A protein that binds this target has to settle on a helical surface crowded with large aromatic rings, and those rings are interrupted by positive charge. Oily side chains can cover the rings, but an arginine and a lysine among them call for polar or acidic partners, and a few exposed backbone groups offer hydrogen bonds only to side chains of the right size. The target is an ArsR family transcriptional regulator from Paenibacillus, one of a family of DNA-binding proteins that often respond to metals. The binder is a helical miniprotein of 65 residues. Every structure and every effect described here is the output of a prediction model; no binding was measured.

Target: MEQAKPNPDNKPAMDVFQAIADPSRRKLLEMLGDEEMPVTAISSHFSMTRTAVSKHLRILTDAGLLTERKVGRETRYRLEPAPLQELKRWLAYYDRFWDNKMLALQRYVESSDDSQTSSS
Starting binder: MSEREKETLEILKKEAKSYLKDGVSPYETYLSSFFYLKYKGFSRKSTSKILDEVKEFIIEELKNQ

Here is the predicted structure of the unmutated complex.
């Protein structure tokens, strides 16, 4: 996937924010939670192919969000919490603006749906 | 808006439309735009400006359901 290049000095193989910008990858992280799972088990929870799941897992691993462990012939994946601390610190920096923008979107959508008629 | 901001906004609109069509919630769609803008290194001011436009676009798309 072609990626914009605003930071030519970026050292990681994959930026954490780049990796989690895709909502499918966020769902994968959420589904894993505290579990350690092989690709076959992860794939069974989604409608996407094993190839597609494997691609997402590679991206998340490259961002440091997953660790892998070989158990016999299978590779198992689990969430790596260390990069999430950086995300948490960054979100706390934006906390005031983020909450207001999300609440504004929620209020607008809910006010539009109150009547359940086609009035706007 | 700068040329870079306008180009990025068009990318985010296309992605948002696709996400909403695929059943991604408005909140998750907006969040994707936010993380993308962080990755692209936009300033806080530019991010806020672009996200306001993305919010309006999402609202408009929801009205077409």
């Amino acid at each position: 996937m072609e990626q914009a290049k605003p930071n030519p000095d970026n050292k990681p193989a994959m930026d954490v924010f780049q990796a989690i910008a895709d909502p499918s990858r966020r769902k994968l992280l959420e589904m894993l939670g505290d579990e350690e799972m092989p690709v076959t088990a992860i794939s069974s929870h989604f409608s996407m192919t094993r190839t597609a799941v494997s691609k997402h897992l590679r991206i998340l691993t490259d961002a440091g969000l997953l660790t892998e462990r070989k158990v016999g012939r299978e590779t198992r994946y689990r969430l790596e919490p260390a990069p999430l601390q950086e995300l948490k610190r960054w979100l706390a920096y934006y906390d005031r603006f983020w909450d207001n923008k999300m609440l504004a979107l929620q209020r607008y959508v809910e006010s539009s749906d109150d009547s359940q008629t086609s009035s706007s | 808006m700068s040329e870079r901001e306008k180009e990025t906004l068009e990318i985010l609109k296309k992605e948002a439309k696709s996400y909403l069509k695929d059943g991604v919630s408005p909140y998750e769609t907006y969040l994707s735009s936010f993380f993308y803008l962080k990755y692209k290194g936009f300033s806080r001011k530019s991010t806020s400006k672009i996200l306001d436009e993305v919010k309006e676009f999402i609202i408009e798309e929801l009205k077409n359901q």

The binder's second helix lies at the centre of the starting interface. F35 packs on the target's F17, I20 and A21; F34 meets W90, Y94 and W98; Y30 covers W98, K101, M102 and L105. E28 pairs with the target's R26, and S32 hydrogen-bonds to R26 and to the backbone of A21. At one edge, Y19 of the first helix and V24 of the loop after it sit on P23. On the third helix, D52 forms a salt bridge with K101, while I59 and K63 reach Y108. Each trial alters the template, meaning the best design so far, and edits enter the template only when their predicted effect is positive.

Trial 1 combines F35N and L51I. The predicted effect is strongly negative, and the model finds no placement it trusts. In the template, F35 on the second helix fills a pocket made by the target's F17, I20 and A21, and L51 on the third helix rests on K101. Asparagine is smaller and polar, so it probably suits that oily pocket poorly. L51I keeps the oily character, and its share of the loss is unknown.

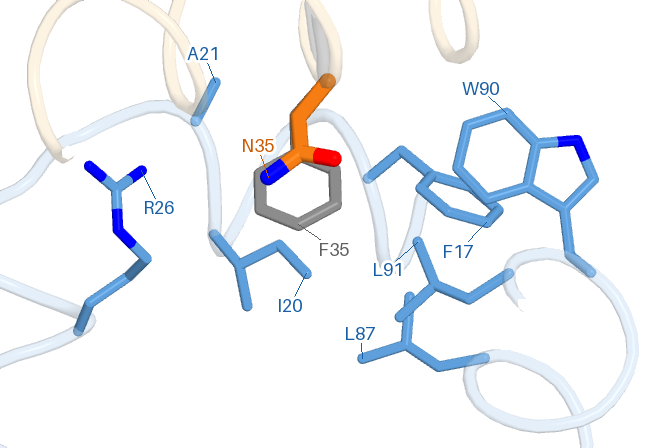
F35N beside the target's F17, I20 and A21, laid onto the earlier pose, with the old side chain in gray, the new one in orange and the target's residues in blue. In every panel, a dashed line is a polar contact in that particular model; only those that persist from model to model count as bonds in the text.

Trial 2 pairs S32D with L62Q. Here too the predicted effect is strongly negative, with no reliable pose. The side chain of S32, on the second helix, hydrogen-bonds to the backbone of the target's A21 and to R26. Aspartate could in principle attract R26, but it is bulkier than serine and charged, which may not suit so small a site. L62, on the third helix, has no lasting contact with the target, so the contacts say nothing about its part.

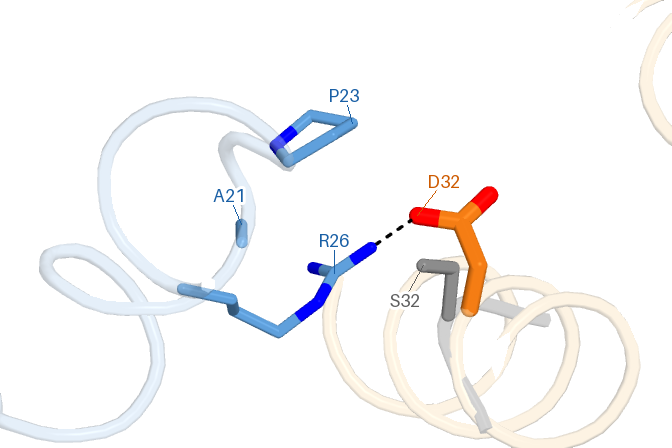
S32D near the target's A21, P23 and R26.

Trial 3 brings together L31R and Y39F, and its predicted effect is strongly negative; the binder can no longer be placed with confidence. Both residues are on the second helix. L31 packs on the target's R26 and W98, while Y39 touches D15, F17 and Q18 and hydrogen-bonds to Q18. An arginine at 31 probably sets positive charge against R26, and phenylalanine at 39 lacks the hydroxyl needed to bond with Q18. The trial cannot separate the two.

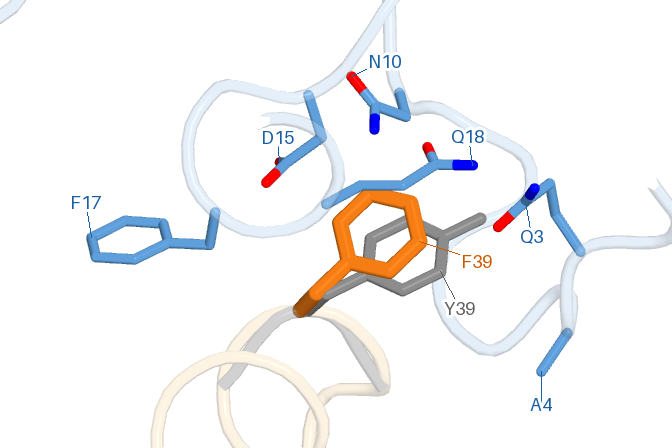
Y39F near the target's D15, F17 and Q18, laid onto the earlier pose.

Trial 4 tests Y19K and L31M. The predicted effect is strongly negative, again without a dependable pose. Y19, near the end of the first helix, lays its ring on the target's P23; lysine has no ring to offer there, a plausible cost. L31M is a milder change, one flexible oily side chain for another against R26 and W98, and its contribution stays hidden.

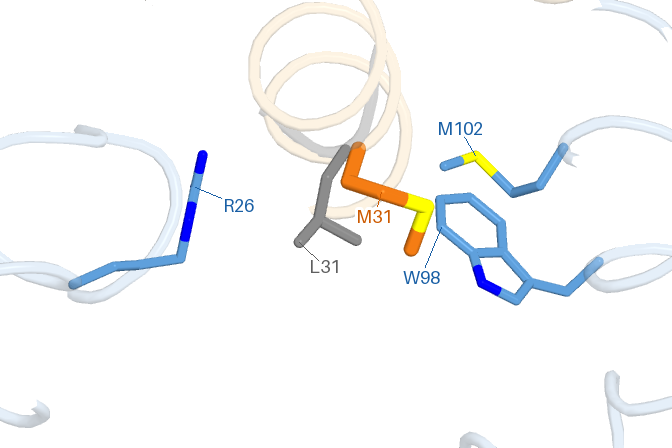
L31M near the target's R26, W98 and M102, laid onto the earlier pose.

Trial 5 makes Y27L and E28A, neighbours at the start of the second helix. A strongly negative predicted effect follows, and the pose is lost. Y27 packs on the target's M102 and Q106 and hydrogen-bonds to the backbone of Q106. E28 holds R26 twice, through a salt bridge from its side chain and a hydrogen bond from its own backbone. Alanine has no polar group with which to answer R26, which may account for part of the loss.

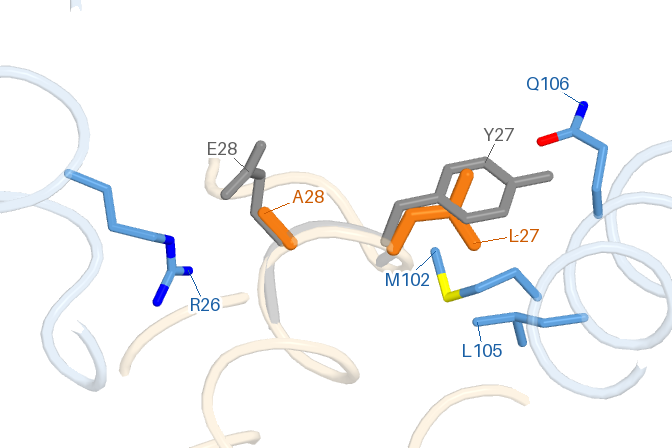
Y27L and E28A near the target's R26, M102 and Q106, laid onto the earlier pose.

Trial 6 joins R4K, E28D and K38R. The predicted effect is neutral, so the template stays as it is. R4, on the first helix, lies away from the target before and after. D28 keeps both the salt bridge and the backbone hydrogen bond to R26, and R38 packs on the target's F17 and W90 just as K38 does. All three edits preserve charge, which probably explains why so little changes.

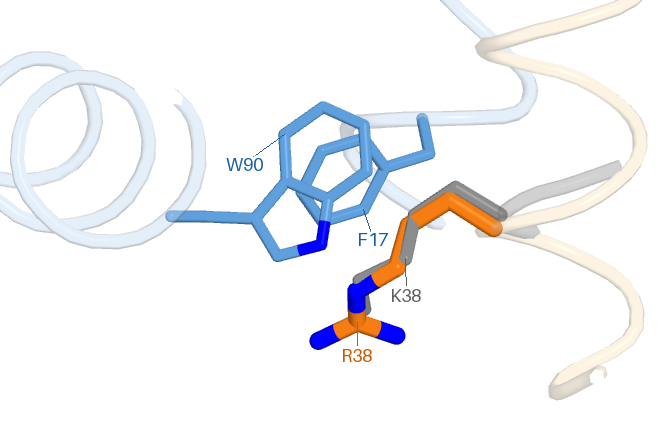
K38R against the target's F17 and W90.

Trial 7 puts Y19G, Y27F and D52A together, and the predicted effect is strongly negative, with no trustworthy pose. Y19 covers the target's P23, Y27 packs on M102 and Q106 and bonds to the backbone of Q106, and D52 forms a salt bridge with K101. Glycine has no side chain to lay over P23, so some contact is probably lost there. How the damage divides among the three edits cannot be read from this trial.

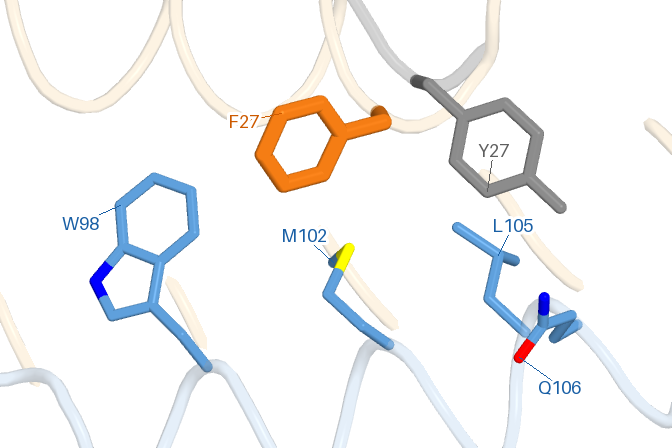
Y27F near the target's M102, L105 and Q106.

Trial 8 consists of E28D, S32N and K38I. The predicted effect is strongly negative and the pose dissolves. E28D also occurs in the neutral trial 6, so suspicion falls on the other two. S32 bonds to R26 and the backbone of A21, and asparagine is larger than serine. K38 lies over the target's F17 and W90, where isoleucine would bring oily surface but no polar end. Either change could matter.

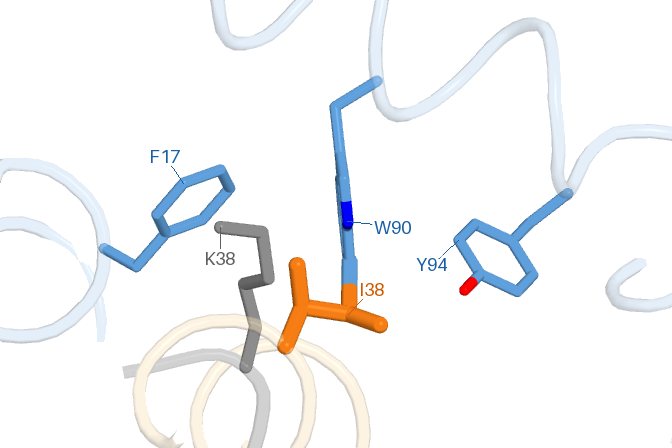
K38I near the target's F17, W90 and Y94.

Trial 9 joins Y19H and P26I. The predicted effect is negative, though less severely than in the trials where the design collapses outright; even so, the model offers no firm pose. Y19 rests on the target's P23, and histidine's ring is smaller and more polar, perhaps a poorer cover. P26, at the start of the second helix, only grazes L105, so the contacts give little reason to blame it.

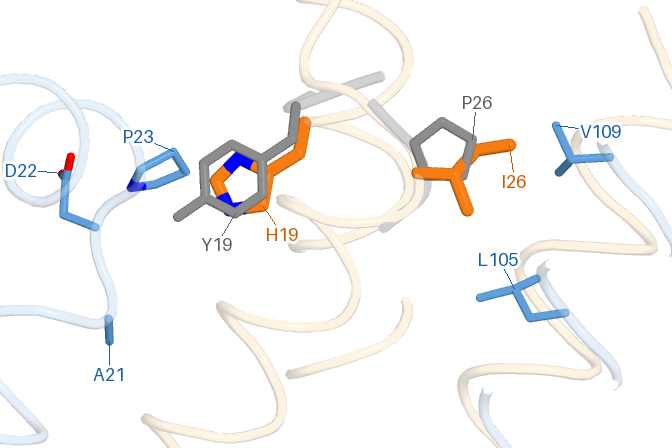
Y19H and P26I near the target's P23, L105 and V109.

Trial 10 combines Y27Q, K38Q and R44V. The predicted effect is positive, and all three edits join the template. Q27 still packs on the target's M102 and Q106, though the hydrogen bond to the backbone of Q106 is gone. Q38 packs on F17 and Y94 and hydrogen-bonds to Y94, giving up W90. At the start of the third helix, V44 replaces a charged side chain with a compact oily one against Y93 and Y94, a likely gain beside aromatic rings. Y39 loses its bond to Q18. The credit belongs to the set.

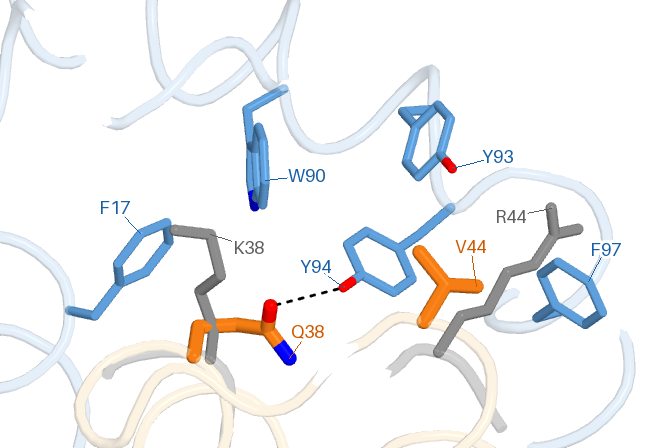
K38Q and R44V near the target's F17, W90, Y93 and Y94.

Trial 11 introduces Y30P and D52W. Its predicted effect is strongly negative, with no credible placement. Y30, in the middle of the second helix, packs on the target's W98, K101, M102 and L105, and D52 is paired with K101. Proline generally disrupts the interior of a helix and also removes the aromatic ring, so harm from Y30P is a reasonable inference. Tryptophan at 52 gives up the negative charge facing K101, but its effect is not isolated.

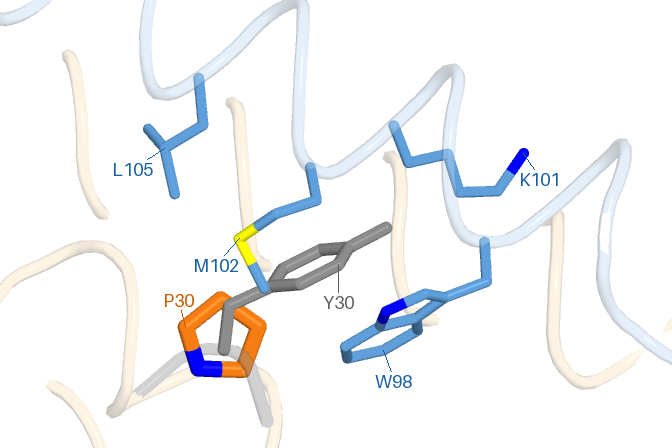
Y30P near the target's W98, K101, M102 and L105, laid onto the earlier pose.

Trial 12 tries Y30L with S32N. The predicted effect is strongly negative, and no confident pose survives. Leucine keeps oily character at 30 but lacks tyrosine's broad ring, which spans W98, K101, M102 and L105 on the target. S32N again replaces the small serine that bonds to R26 and the backbone of A21. The loss may come from either residue or both.

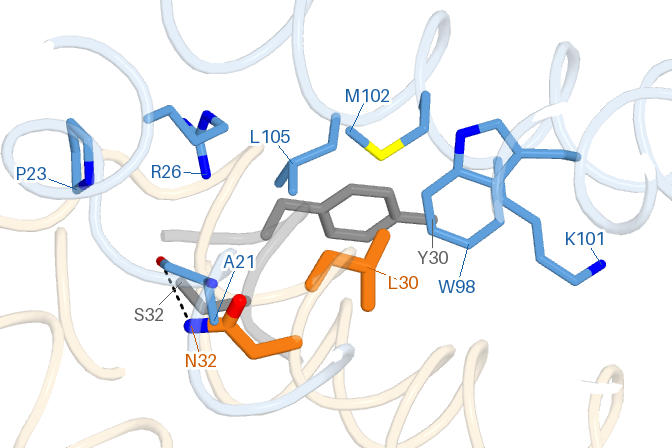
Y30L and S32N near the target's A21, R26, W98 and M102.

Trial 13 contains Q38M, K63E and Q65G, and the predicted effect is strongly negative. This time the pose can be read. M38 packs on the target's F17 and W90, but the hydrogen bond from Q38 to Y94 disappears. K63, near the end of the third helix, goes from a slight touch on Y108 to none, and residue 65 at the tail meets nothing in either design. The lost polar contact at 38 is the clearest change, though it seems small for so large an effect.

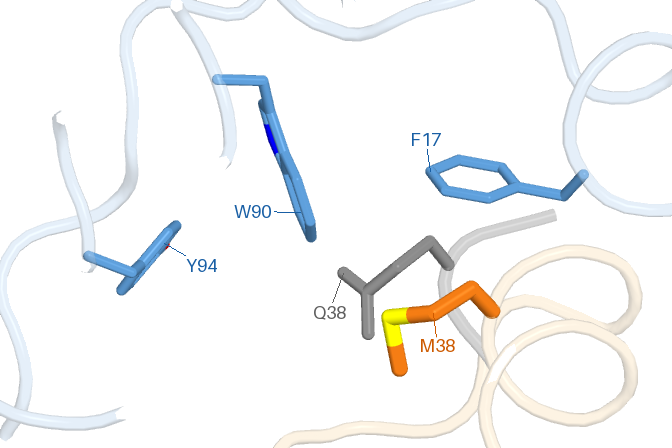
Q38M near the target's F17, W90 and Y94.

Trial 14 pairs E28Q with F34L. The predicted effect is strongly positive, and both edits are carried forward. Q28 keeps its backbone hydrogen bond to the target's R26 and exchanges the salt bridge for a side-chain hydrogen bond. L34, mid-helix, packs on W98 alone, where F34 also touched L91 and Y94. Elsewhere, Y30 and S48 gain hydrogen bonds to the backbones of W98 and F97, and D52 now packs on K101. The smaller leucine may let its neighbours settle closer, but the two edits are not separated.

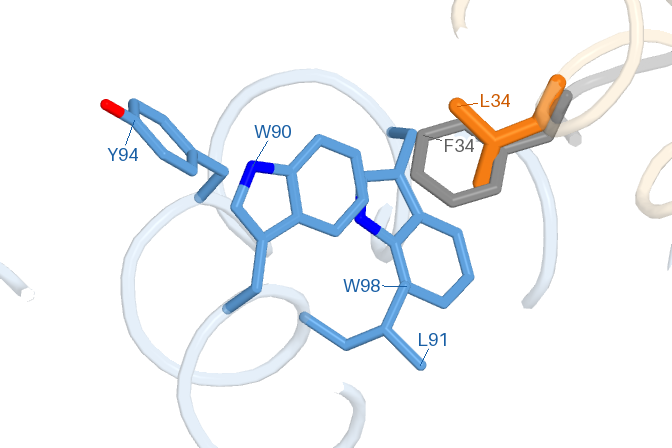
F34L near the target's L91, Y94 and W98.

Trial 15 couples Y39F with K45E; the predicted effect is strongly negative. The contacts do not explain it. F39 still packs on the target's F17 and Q18 and adds D15, while Y39 has no hydrogen bond to Q18 in this template. Residue 45, on the third helix, stays clear of the target, although the edit reverses its charge.

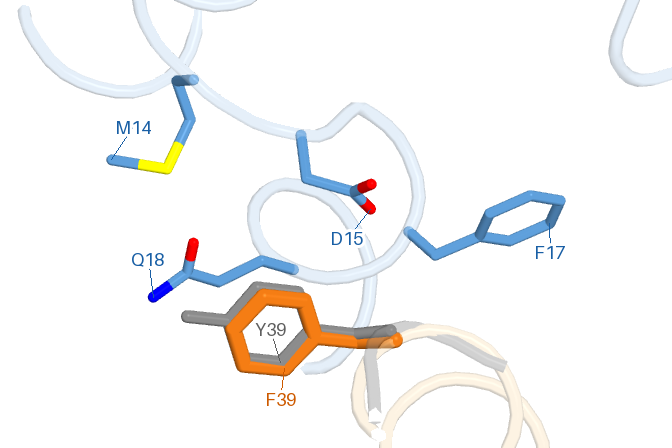
Y39F near the target's D15, F17 and Q18.

Trial 16 makes E15K and D52E. The predicted effect is positive, and the template takes up both. Residue 15, on the first helix, has no lasting contact before or after. E52 still packs on the target's K101, yet its salt bridge is no longer seen, so the local contacts do not account for the gain. Other contacts grow: L34 reaches L91, and F35 reaches L87. Glutamate does keep the negative charge near K101.

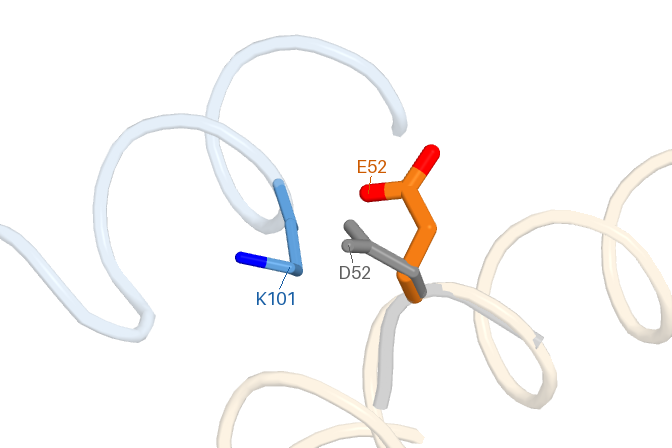
D52E beside the target's K101.

Trial 17 sets Q28F, G41N and K55A into the template. The predicted effect is strongly negative, and the pose is no longer reliable. Q28 hydrogen-bonds to the target's R26 through both side chain and backbone; phenylalanine's side chain cannot replace the first of these, a probable cost. G41, in the loop between the second and third helices, lightly touches M14. K55 packs on K101 and L105, and alanine is much shorter. No single edit can be blamed.

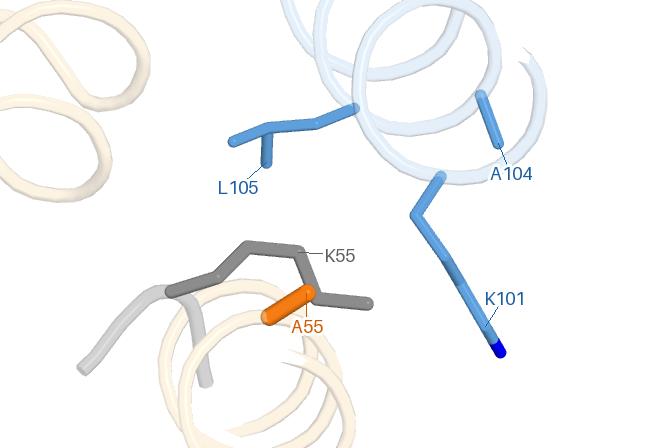
K55A near the target's K101, A104 and L105.

Trial 18 combines F35L, S48Q and L51S, with a strongly negative predicted effect. L35 keeps the target's F17, I20 and A21 but loses R26, L87 and L91. Q48 gives up the hydrogen bonds to K101 and the backbone of F97, and S51 no longer packs on W98. Y30 also loses its bond to the backbone of W98. New polar contacts, Q38 with W90 and E52 with K101, do not make up for this in the prediction. Smaller or more polar side chains probably cover the oily surface less well.

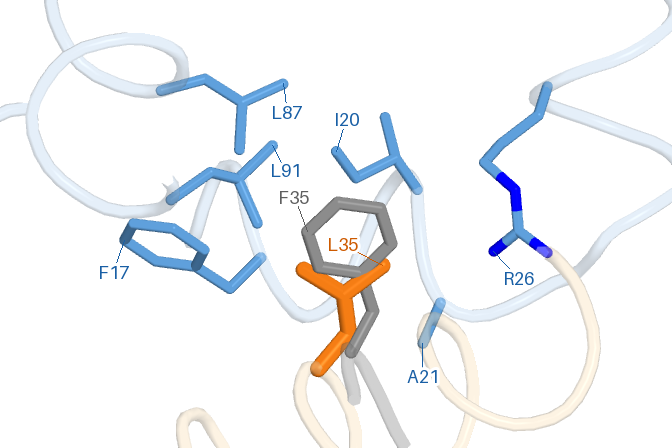
F35L near the target's F17, I20, R26, L87 and L91.

Trial 19 joins L34F, E52R and I58T. The predicted effect is strongly negative, and the binder shifts on the target. F34 packs on W90, L91 and W98, so local contact at 34 is not what is missing. R52 leaves K101, as expected when two positive charges face each other, and T58 loses L105. P26 and Q27 also come away from V109 and M102, and Y30 loses its bond to the backbone of W98. The three causes remain entangled.

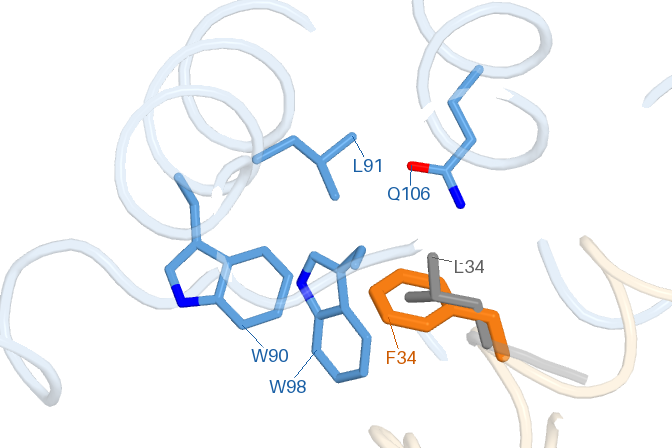
L34F near the target's W90, L91 and W98.

The best design overall is therefore the template formed in trial 16, which carries E15K, Y27Q, E28Q, F34L, K38Q, R44V and D52E. Its predicted improvement over the starting design is large.

Final binder: MSEREKETLEILKKKAKSYLKDGVSPQQTYLSSLFYLQYKGFSVKSTSKILEEVKEFIIEELKNQ

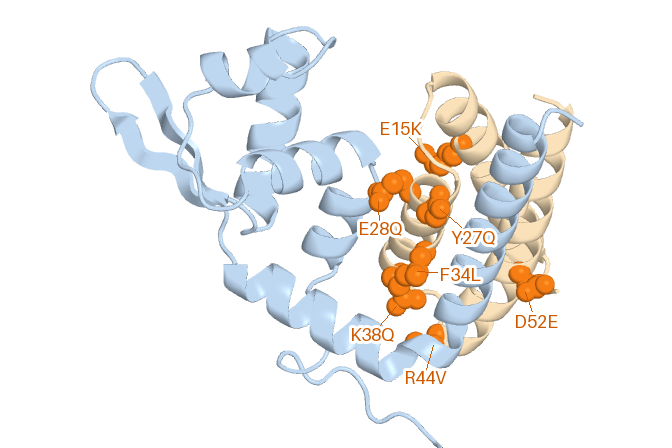
The whole final complex, with the target in pale blue, the binder in pale orange and the side chains that differ from the start as orange spheres.

What the predictions favor is a second helix that combines broad oily contact with well-placed polar groups. F35 fills the pocket around the target's F17, I20 and A21, and both asparagine and leucine there belong to failing sets. Y30 spans W98 to L105, with proline and leucine faring no better. Position 32 favors a small hydroxyl, as serine has, for R26 and the backbone of A21. Position 28 favors a side chain that can bond to R26: glutamate, aspartate and glutamine can all do so, while alanine and phenylalanine appear only in losing trials. At 38, long polar side chains are accepted, whereas isoleucine and methionine come with losses. Tyrosine is the safer choice at 39, though the contacts do not fully say why.

Around this core, leucine at 34 and valine at 44 suit the aromatic surface, and an acid at 52 suits K101. Tyrosine at 19 covers P23 better than any replacement tried. The things to avoid are added positive charge near R26 or K101, polar or shortened side chains in the oily contacts, and bulk at 32. Most of these edits were tested in company, so each lesson is a computed tendency, not an isolated effect.